# A helical minibinder against a DUF1579 protein

The starting design was a 69-residue helical minibinder that lay across strands and loops of its target, a DUF1579 domain-containing protein from a Planctomycetaceae bacterium.

Starting design: SEIEEVIEEVMKILEKHGLKDELEMFKQVAEQVESVEDLIEVIEILIQNLGDGEYTEELEEILEELIGQ

Target: MKMMRLLILAAFLLTSATGFSNASAEDLSGAWKGTWSNSNNRHTGPLRGRFIALNDSQYRAIFRGRFFGILPFRYAVVLDAAEQEDGSIRLRGSTFVSRLYGTFDYDATVRDGHFESTYTSSRFEGTFSMDRRSTRRK

Structure prediction before any mutation:
């Protein structure tokens, strides 16, 4: 069937022209640096963050910090992203940390390269505050 | 004091299980502990760094006791 083969080739060419673009949402990728704080014990310390896009509306966030400047901790959470009317990105998510520490709820905003979040649980609350680090050519 | 007794108990658990690097880190951190709230956070983060093992239940029992205060 010569006509059937021509239709298949035309359909293939049309489908191949639908090239994929990932430039639909604000790119939160890169290195983020700042501070964490805990309202219950009043300690603060260094924090680093990284965001990995899972899809158009979700990011895996990885937070790394140090307690007492020595003891490293790491938290990971999937955050649901929503663009606000003012152009900022709201990020929300929850993760189970441990039976004794409980579930941490995050509520964050990204604006102008600044990330600000609360974290709350039944026992603890505090903030994560970070700025996106610029890339350096050295 | 209770804080010092808990610190010693955690060190014994780490030593018993041959966790030498974690023991040395805990000793340094323990010098800065001033409250039960400090201990709770330190031990939780310590468990996170260690991962699952026979020591996990032992450390969680200490946490439960501290949290119940």
């Amino acid at each position: 069937m010569k006509m059937m083969r021509l239709l298949i080739l035309a359909a293939f060419l049309l489908t191949s022209a639908t090239g994929f673009s990932n430039a639909s949402a604000e790119d939160l990728s890169g290195a983020w640096k700042g501070t964490w704080s805990n309202s219950n014990n009043r300690h603060t310390g260094p924090l680093r963050g990284r965001f990995i896009a899972l899809n158009d509306s979700q990011y895996r966030a990885i937070f790394r910090g140090r307690f007492f400047g020595i003891l490293p901790f790491r938290y990971a959470v999937v955050l649901d992203a929503a663009e606000q009317e003012d152009g900022s990105i709201r990020l929300r998510g929850s993760t189970f940390v441990s039976r004794l520490y409980g579930t941490f709820d995050y509520d964050a905003t990204v604006r102008d390269g600044h990330f600000e979040s609360t974290y709350t649980s039944s026992r603890f609350e505090g903030t994560f505050s970070m700025d996106r680090r610029s890339t350096r050519r050295k | 004091s209770e804080i010092e007794e808990v610190i010693e108990e955690v060190m014994k658990i780490l030593e018993k299980h041959g966790l030498k690097d974690e023991l040395e880190m805990f000793k340094q951190v323990a010098e800065q502990v001033e409250s039960v709230e400090d201990l709770i956070e330190v031990i939780e983060i310590l468990i996170q760094n260690l991962g699952d093992g026979e020591y996990t239940e032992e450390l969680e029992e200490i946490l439960e006791e501290l949290i119940g205060q």

Helix 3 of the binder formed the middle of the interface. Its V42 and I45 met a hydrophobic patch made of target F67, F68, L71 and F73, while its Q48 and N49 hydrogen-bonded to the target backbone. Helix 2 covered target F68, I70 and L71, and helix 4 reached the loops bearing target R99, L100 and R123.

All structures described here were predicted, and all outcomes were calculated from those modelled interfaces rather than measured. Every change refers to a binder position.

## Round 1: I47Q

I47Q was disfavored by the calculation, and the starting design remained the current lead. Neither isoleucine nor glutamine made lasting contact with the target from this helix 3 position, so the interface offered no explanation. A polar amide may have weakened the binder's internal packing.

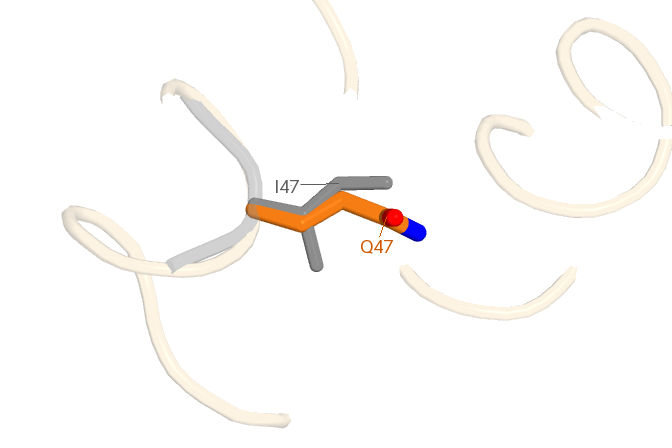
I47Q, with the old side chain in gray and the new one in orange; target residues, blue in the close-ups, are too distant to appear here. Each close-up shows one of several predicted models, with close polar atoms joined by dashes; the text goes by what most predictions agree on, which may be fewer bonds.

## Round 2: I45M and I67L

Together, I45M and I67L were predicted to bind far worse and were dropped. Binder I45 had nestled among target F67, L71 and F73, and binder I67, on helix 4, had rested against target L100 and R123. The variant could not be placed reliably on the target. Both replacements were hydrophobic, which suggests that shape mattered, though at which position was unclear.

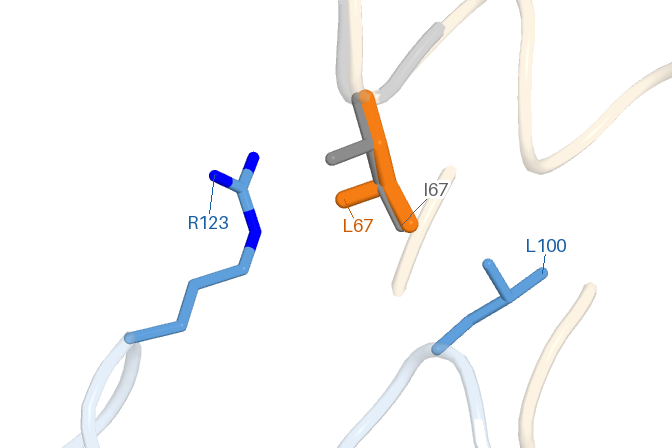
I67L laid onto the earlier design's pose, beside target L100 and R123.

## Round 3: E60A

E60A was computed to be strongly unfavorable, leaving the current lead unchanged. The glutamate on helix 4 had touched target L100, and the alanine variant gave no dependable binding geometry. That contact alone hardly explained so large an effect. Losing a negative charge near target R99 may have contributed.

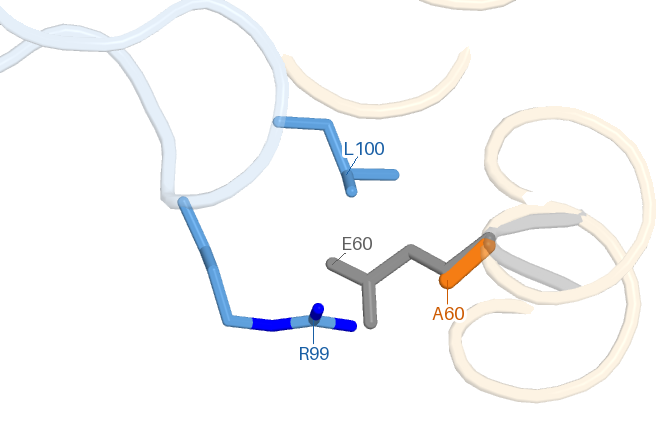
E60A superimposed on the earlier design's pose, with target R99 and L100.

## Round 4: E37R and E44R

With E37R and E44R, the design was much less likely to bind, by the model, and neither was kept. On helix 3, E37 had lain against target N41, while E44 had hydrogen-bonded to target S98 and leaned on Y101. No trustworthy complex emerged for the variant. Reversing both charges plausibly suited a site containing target R99 and R123 poorly.

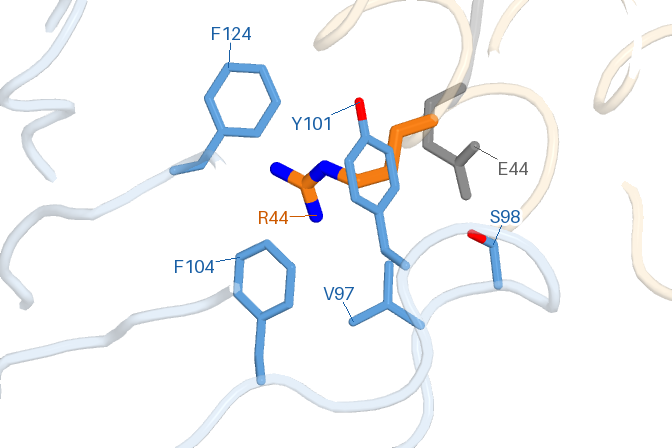
E44R among target V97, S98, Y101, F104 and F124.

## Round 5: M25F and E44R

The pairing of M25F with E44R was heavily disfavored by the calculation and was discarded. Binder M25, on helix 2, had contacted target L71, and binder E44 had engaged target S98 and Y101. Where their replacements would sit remained uncertain. E44R was a suspect because it also appeared in the previous round, but it was never tried alone, and the rigid ring at position 25 could also have fitted badly.

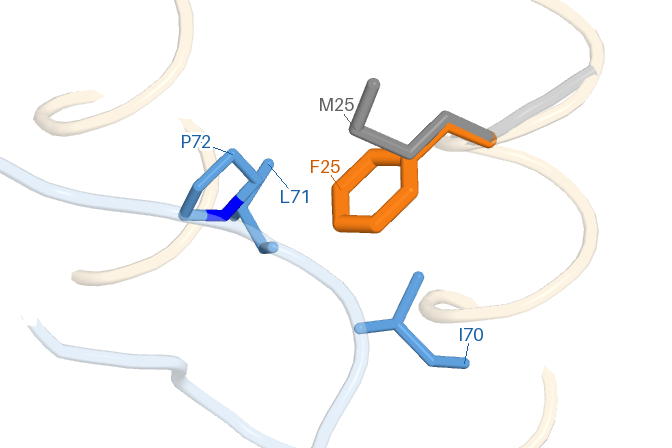
M25F laid onto the earlier design's pose, near target I70, L71 and P72.

## Round 6: E44M

E44M was predicted to bind about as well as the current lead and was not adopted. Methionine gave up the hydrogen bond to target S98 but stayed against Y101, and binder M25 gained contact with target P72. Neither that hydrogen bond nor the negative charge at position 44 appeared to be essential.

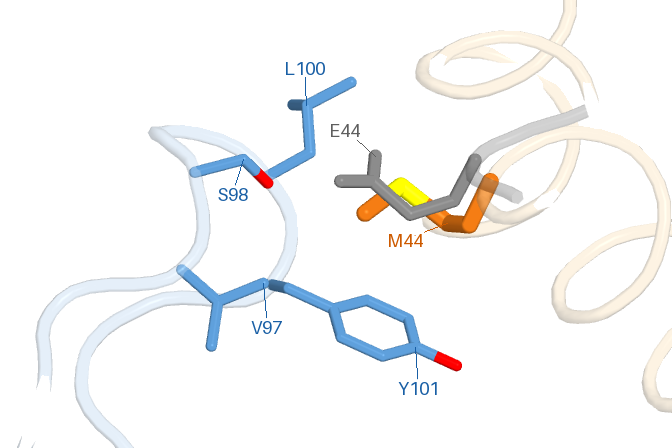
E44M beside target V97, S98, L100 and Y101.

## Round 7: V29L and L63Y

Combining V29L with L63Y was computed to be highly unfavorable, so the starting design stayed in place. Binder V29 had fitted against target F68 and I70, and binder L63 against target L100. The model found no convincing placement for the variant. Both changes added bulk at existing contacts, so crowding at either site was a possible cause.

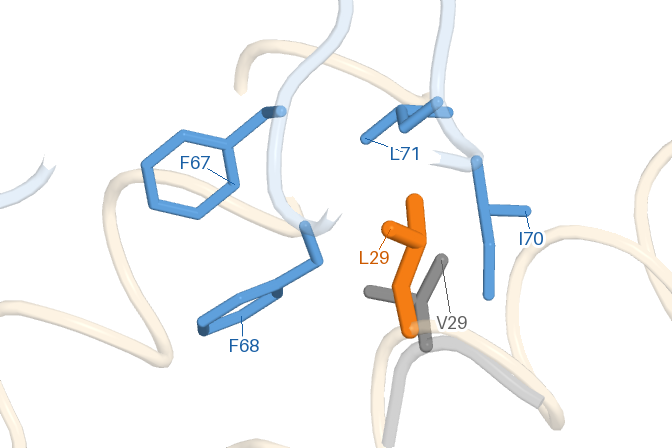
V29L overlaid on the earlier design's pose, with target F67, F68, I70 and L71.

## Round 8: L46E

L46E made the design far less likely to bind, by the model, and was set aside. This helix 3 leucine had only grazed target L71, yet the glutamate variant had no well-defined position on the target. The leucine may chiefly have supported the binder's core, where burying a carboxylate would be costly.

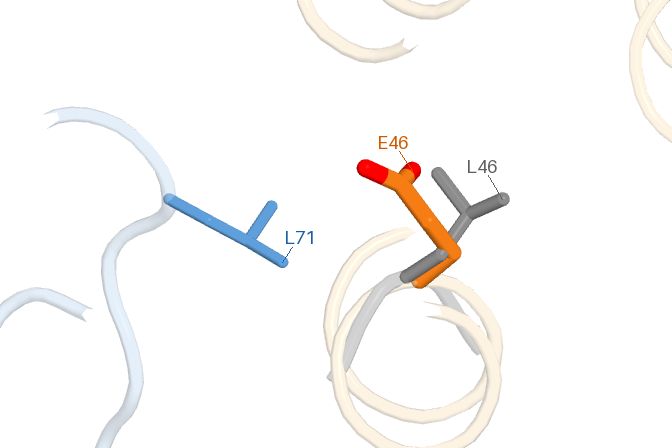
L46E laid onto the earlier design's pose, near target L71.

## Round 9: Q32K

Q32K was favored by the calculation and became the current lead. On helix 2, glutamine had touched target F68 and hydrogen-bonded to its backbone. Lysine lost that bond but lay against both F68 and I70. Its long aliphatic stem may have covered these hydrophobic side chains while leaving the charged tip in water.

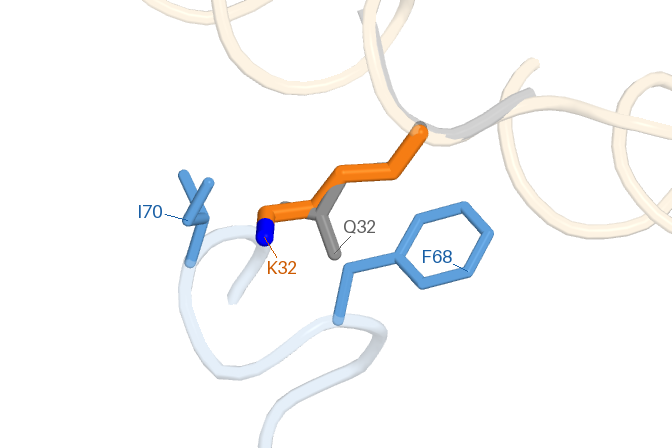
Q32K beside target F68 and I70.

## Round 10: E41T and Q48N

The variant with E41T and Q48N was predicted to bind better, and both changes joined K32 in the current lead. Threonine kept the glutamate's contact with target F67 but exchanged a hydrogen bond to target Y101 for one to target N41. At binder position 48, the shorter amide preserved the bond to the backbone of target R74. Binder V29 also reached target L71, while binder V42 lost touch with target F68.

A small, uncharged residue next to a phenylalanine ring may have been easier to bury than a carboxylate, but the contributions of the two changes could not be separated.

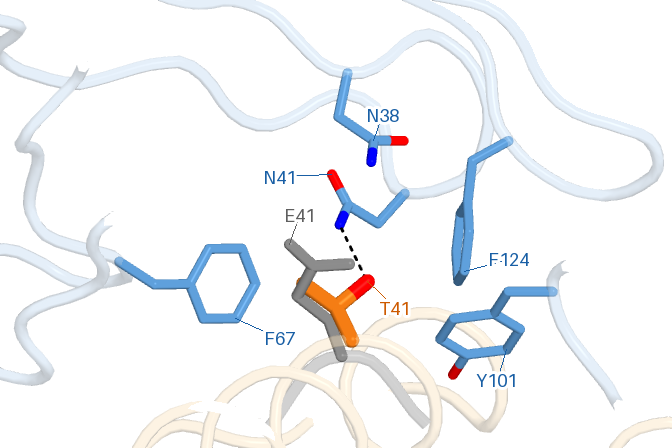
E41T among target N38, N41, F67, Y101 and F124.

## Round 11: D38T

D38T was computed to be unfavorable, and the aspartate on helix 3 was retained. Both residues hydrogen-bonded to target H43 and touched F68. Threonine added packing against target H43 and F67, binder E34 formed a hydrogen bond to target H43, and binder M25 met target P72. These gains did not explain the outcome, although the carboxylate may have been the better partner for the histidine.

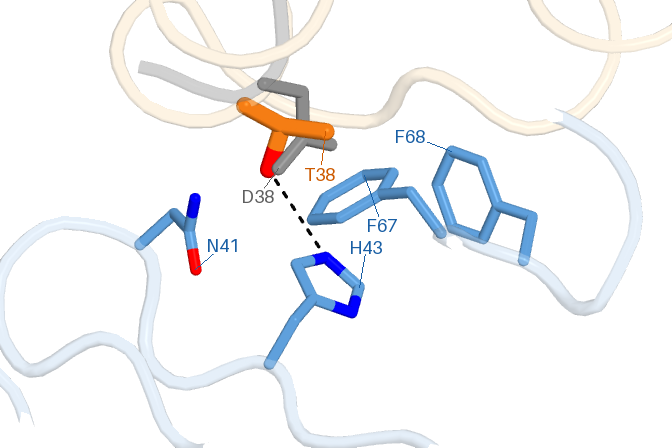
D38T with target N41, H43, F67 and F68.

## Round 12: K32H

K32H was essentially neutral in the calculation, so the current lead kept its lysine. Histidine stayed on target F68 but no longer reached I70, while binder E60 picked up contact with target L100. The I70 contact therefore seemed dispensable, and was probably not the whole reason lysine had been favored.

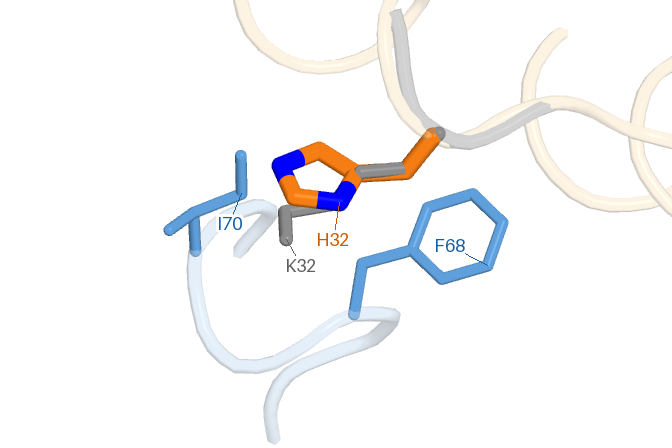
K32H beside target F68 and I70.

## Round 13: V29Y and E44W

A design carrying V29Y and E44W was predicted to bind worse and went no further. Tyrosine kept the valine's contacts with target I70 and L71 but lost F68. Where the glutamate had touched only target Y101, tryptophan also spread over Y75, V97, F104 and F124.

The surrounding interface shifted. Binder V33 and V42 gained contact with target F68, and binder E37 formed a salt bridge with target R123. Meanwhile, binder M25, I40 and I67 lost their packing against target L71, Y101 and R123, respectively. One or both large rings may have altered how the helices were seated.

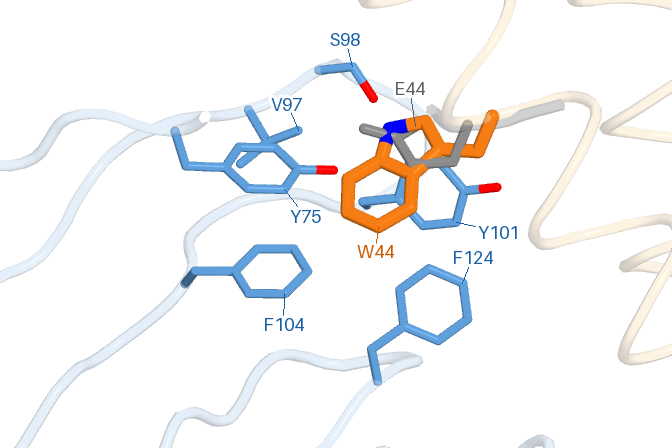
E44W among target Y75, V97, S98, Y101, F104 and F124.

## Round 14: E44M and I67E

E44M and I67E together made the design more likely to bind, by the model, and both entered the current lead. Methionine extended the contact at position 44 from target Y101 to V97 and F124. Binder I67 had touched target R123 and made a backbone hydrogen bond with it. Its replacement lay against both R123 and Y101, forming a salt bridge with the arginine and a hydrogen bond with the tyrosine. Binder E37 also paired with target R123, while binder I40 lost contact with target Y101.

A flexible nonpolar chain and a complementary charge both seemed suited to this region. E44M had been neutral earlier, which hinted at a role for I67E, but that test had used a different background.

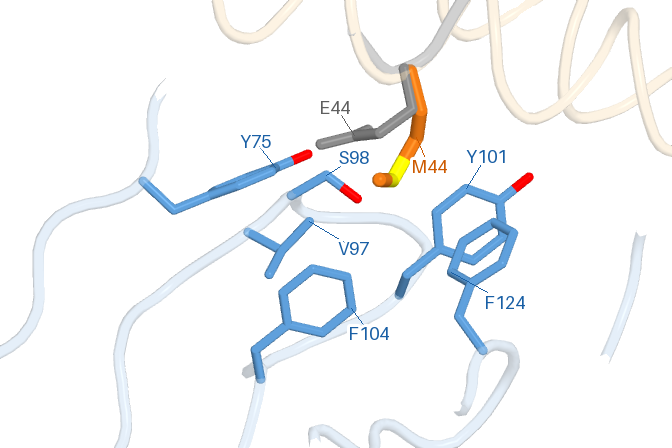
E44M among target Y75, V97, S98, Y101, F104 and F124.

## Round 15: E67F

The calculation disfavored E67F, and the current lead stood. Phenylalanine still touched target Y101 and R123 but could supply neither the hydrogen bond nor the salt bridge. Binder E37 also lost its salt bridge to target R123, and binder M44 its contact with target V97. This single change suggested that the glutamate's polar interactions mattered beyond simply filling space.

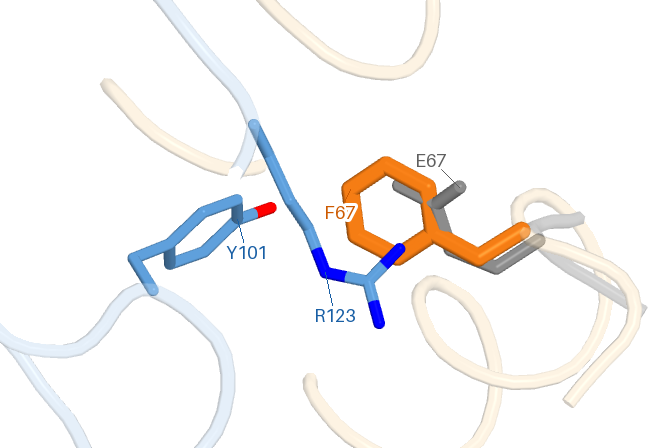
E67F beside target Y101 and R123.

## Round 16: V6S and E67F

V6S combined with E67F was predicted to bind worse, and neither was carried forward. Position 6, on helix 1, had no persistent target contact as valine or serine. Phenylalanine again kept the packing against target Y101 and R123 without the polar bonds, and binder E60 lost its salt bridge to target R99. E67F could have accounted for the result, leaving the effect of V6S unresolved.

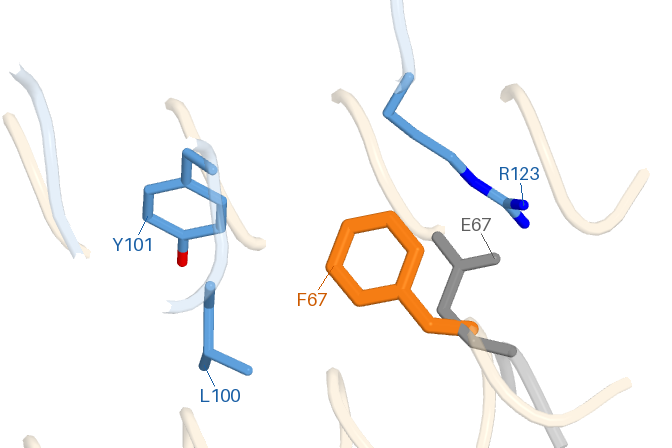
E67F with target L100, Y101 and R123.

## The final design

The best design came from round 14 and carried Q32K, E41T, E44M, Q48N and I67E. It was predicted to bind far better than the starting design, and its interface was modelled with confidence.

Final design: SEIEEVIEEVMKILEKHGLKDELEMFKQVAEKVESVEDLITVIMILINNLGDGEYTEELEEILEELEGQ

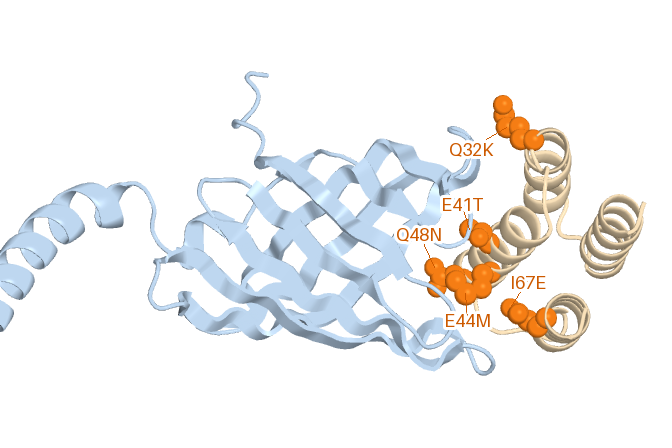
The whole final complex, with the target in pale blue, the binder in pale orange and the side chains that differ from the start as orange spheres.

## What this target wants from a binder

The predictions favored a hydrophobic center built from aliphatic side chains of moderate size. Binder M25, V29, V42 and I45 covered the patch formed by target F67, F68, I70, L71 and F73, with lysine or histidine at binder position 32 along its edge. Binder I40, M44 and L63 covered the patch formed by target V97, L100, Y101 and F124.

Around that center, the predictions favored short polar residues on helix 3. Binder D38 and T41 hydrogen-bonded to target H43 and N41, and binder N48 and N49 to the backbone of target R74 and P72. Acidic partners suited the target's loop arginines, with binder E60 and E64 facing R99, and binder E37 and E67 facing R123.

Single changes argued against removing the carboxylates at binder positions 38, 60 and 67, and against making binder L46 or I47 polar, even though these two had little or no target contact. Paired changes argued, less decisively, against arginine at positions 37 and 44, bulkier residues at 25, 29 and 63, tryptophan at 44 and methionine at 45. Overall, the predictions favored matching shape and charge over simply touching more of the target.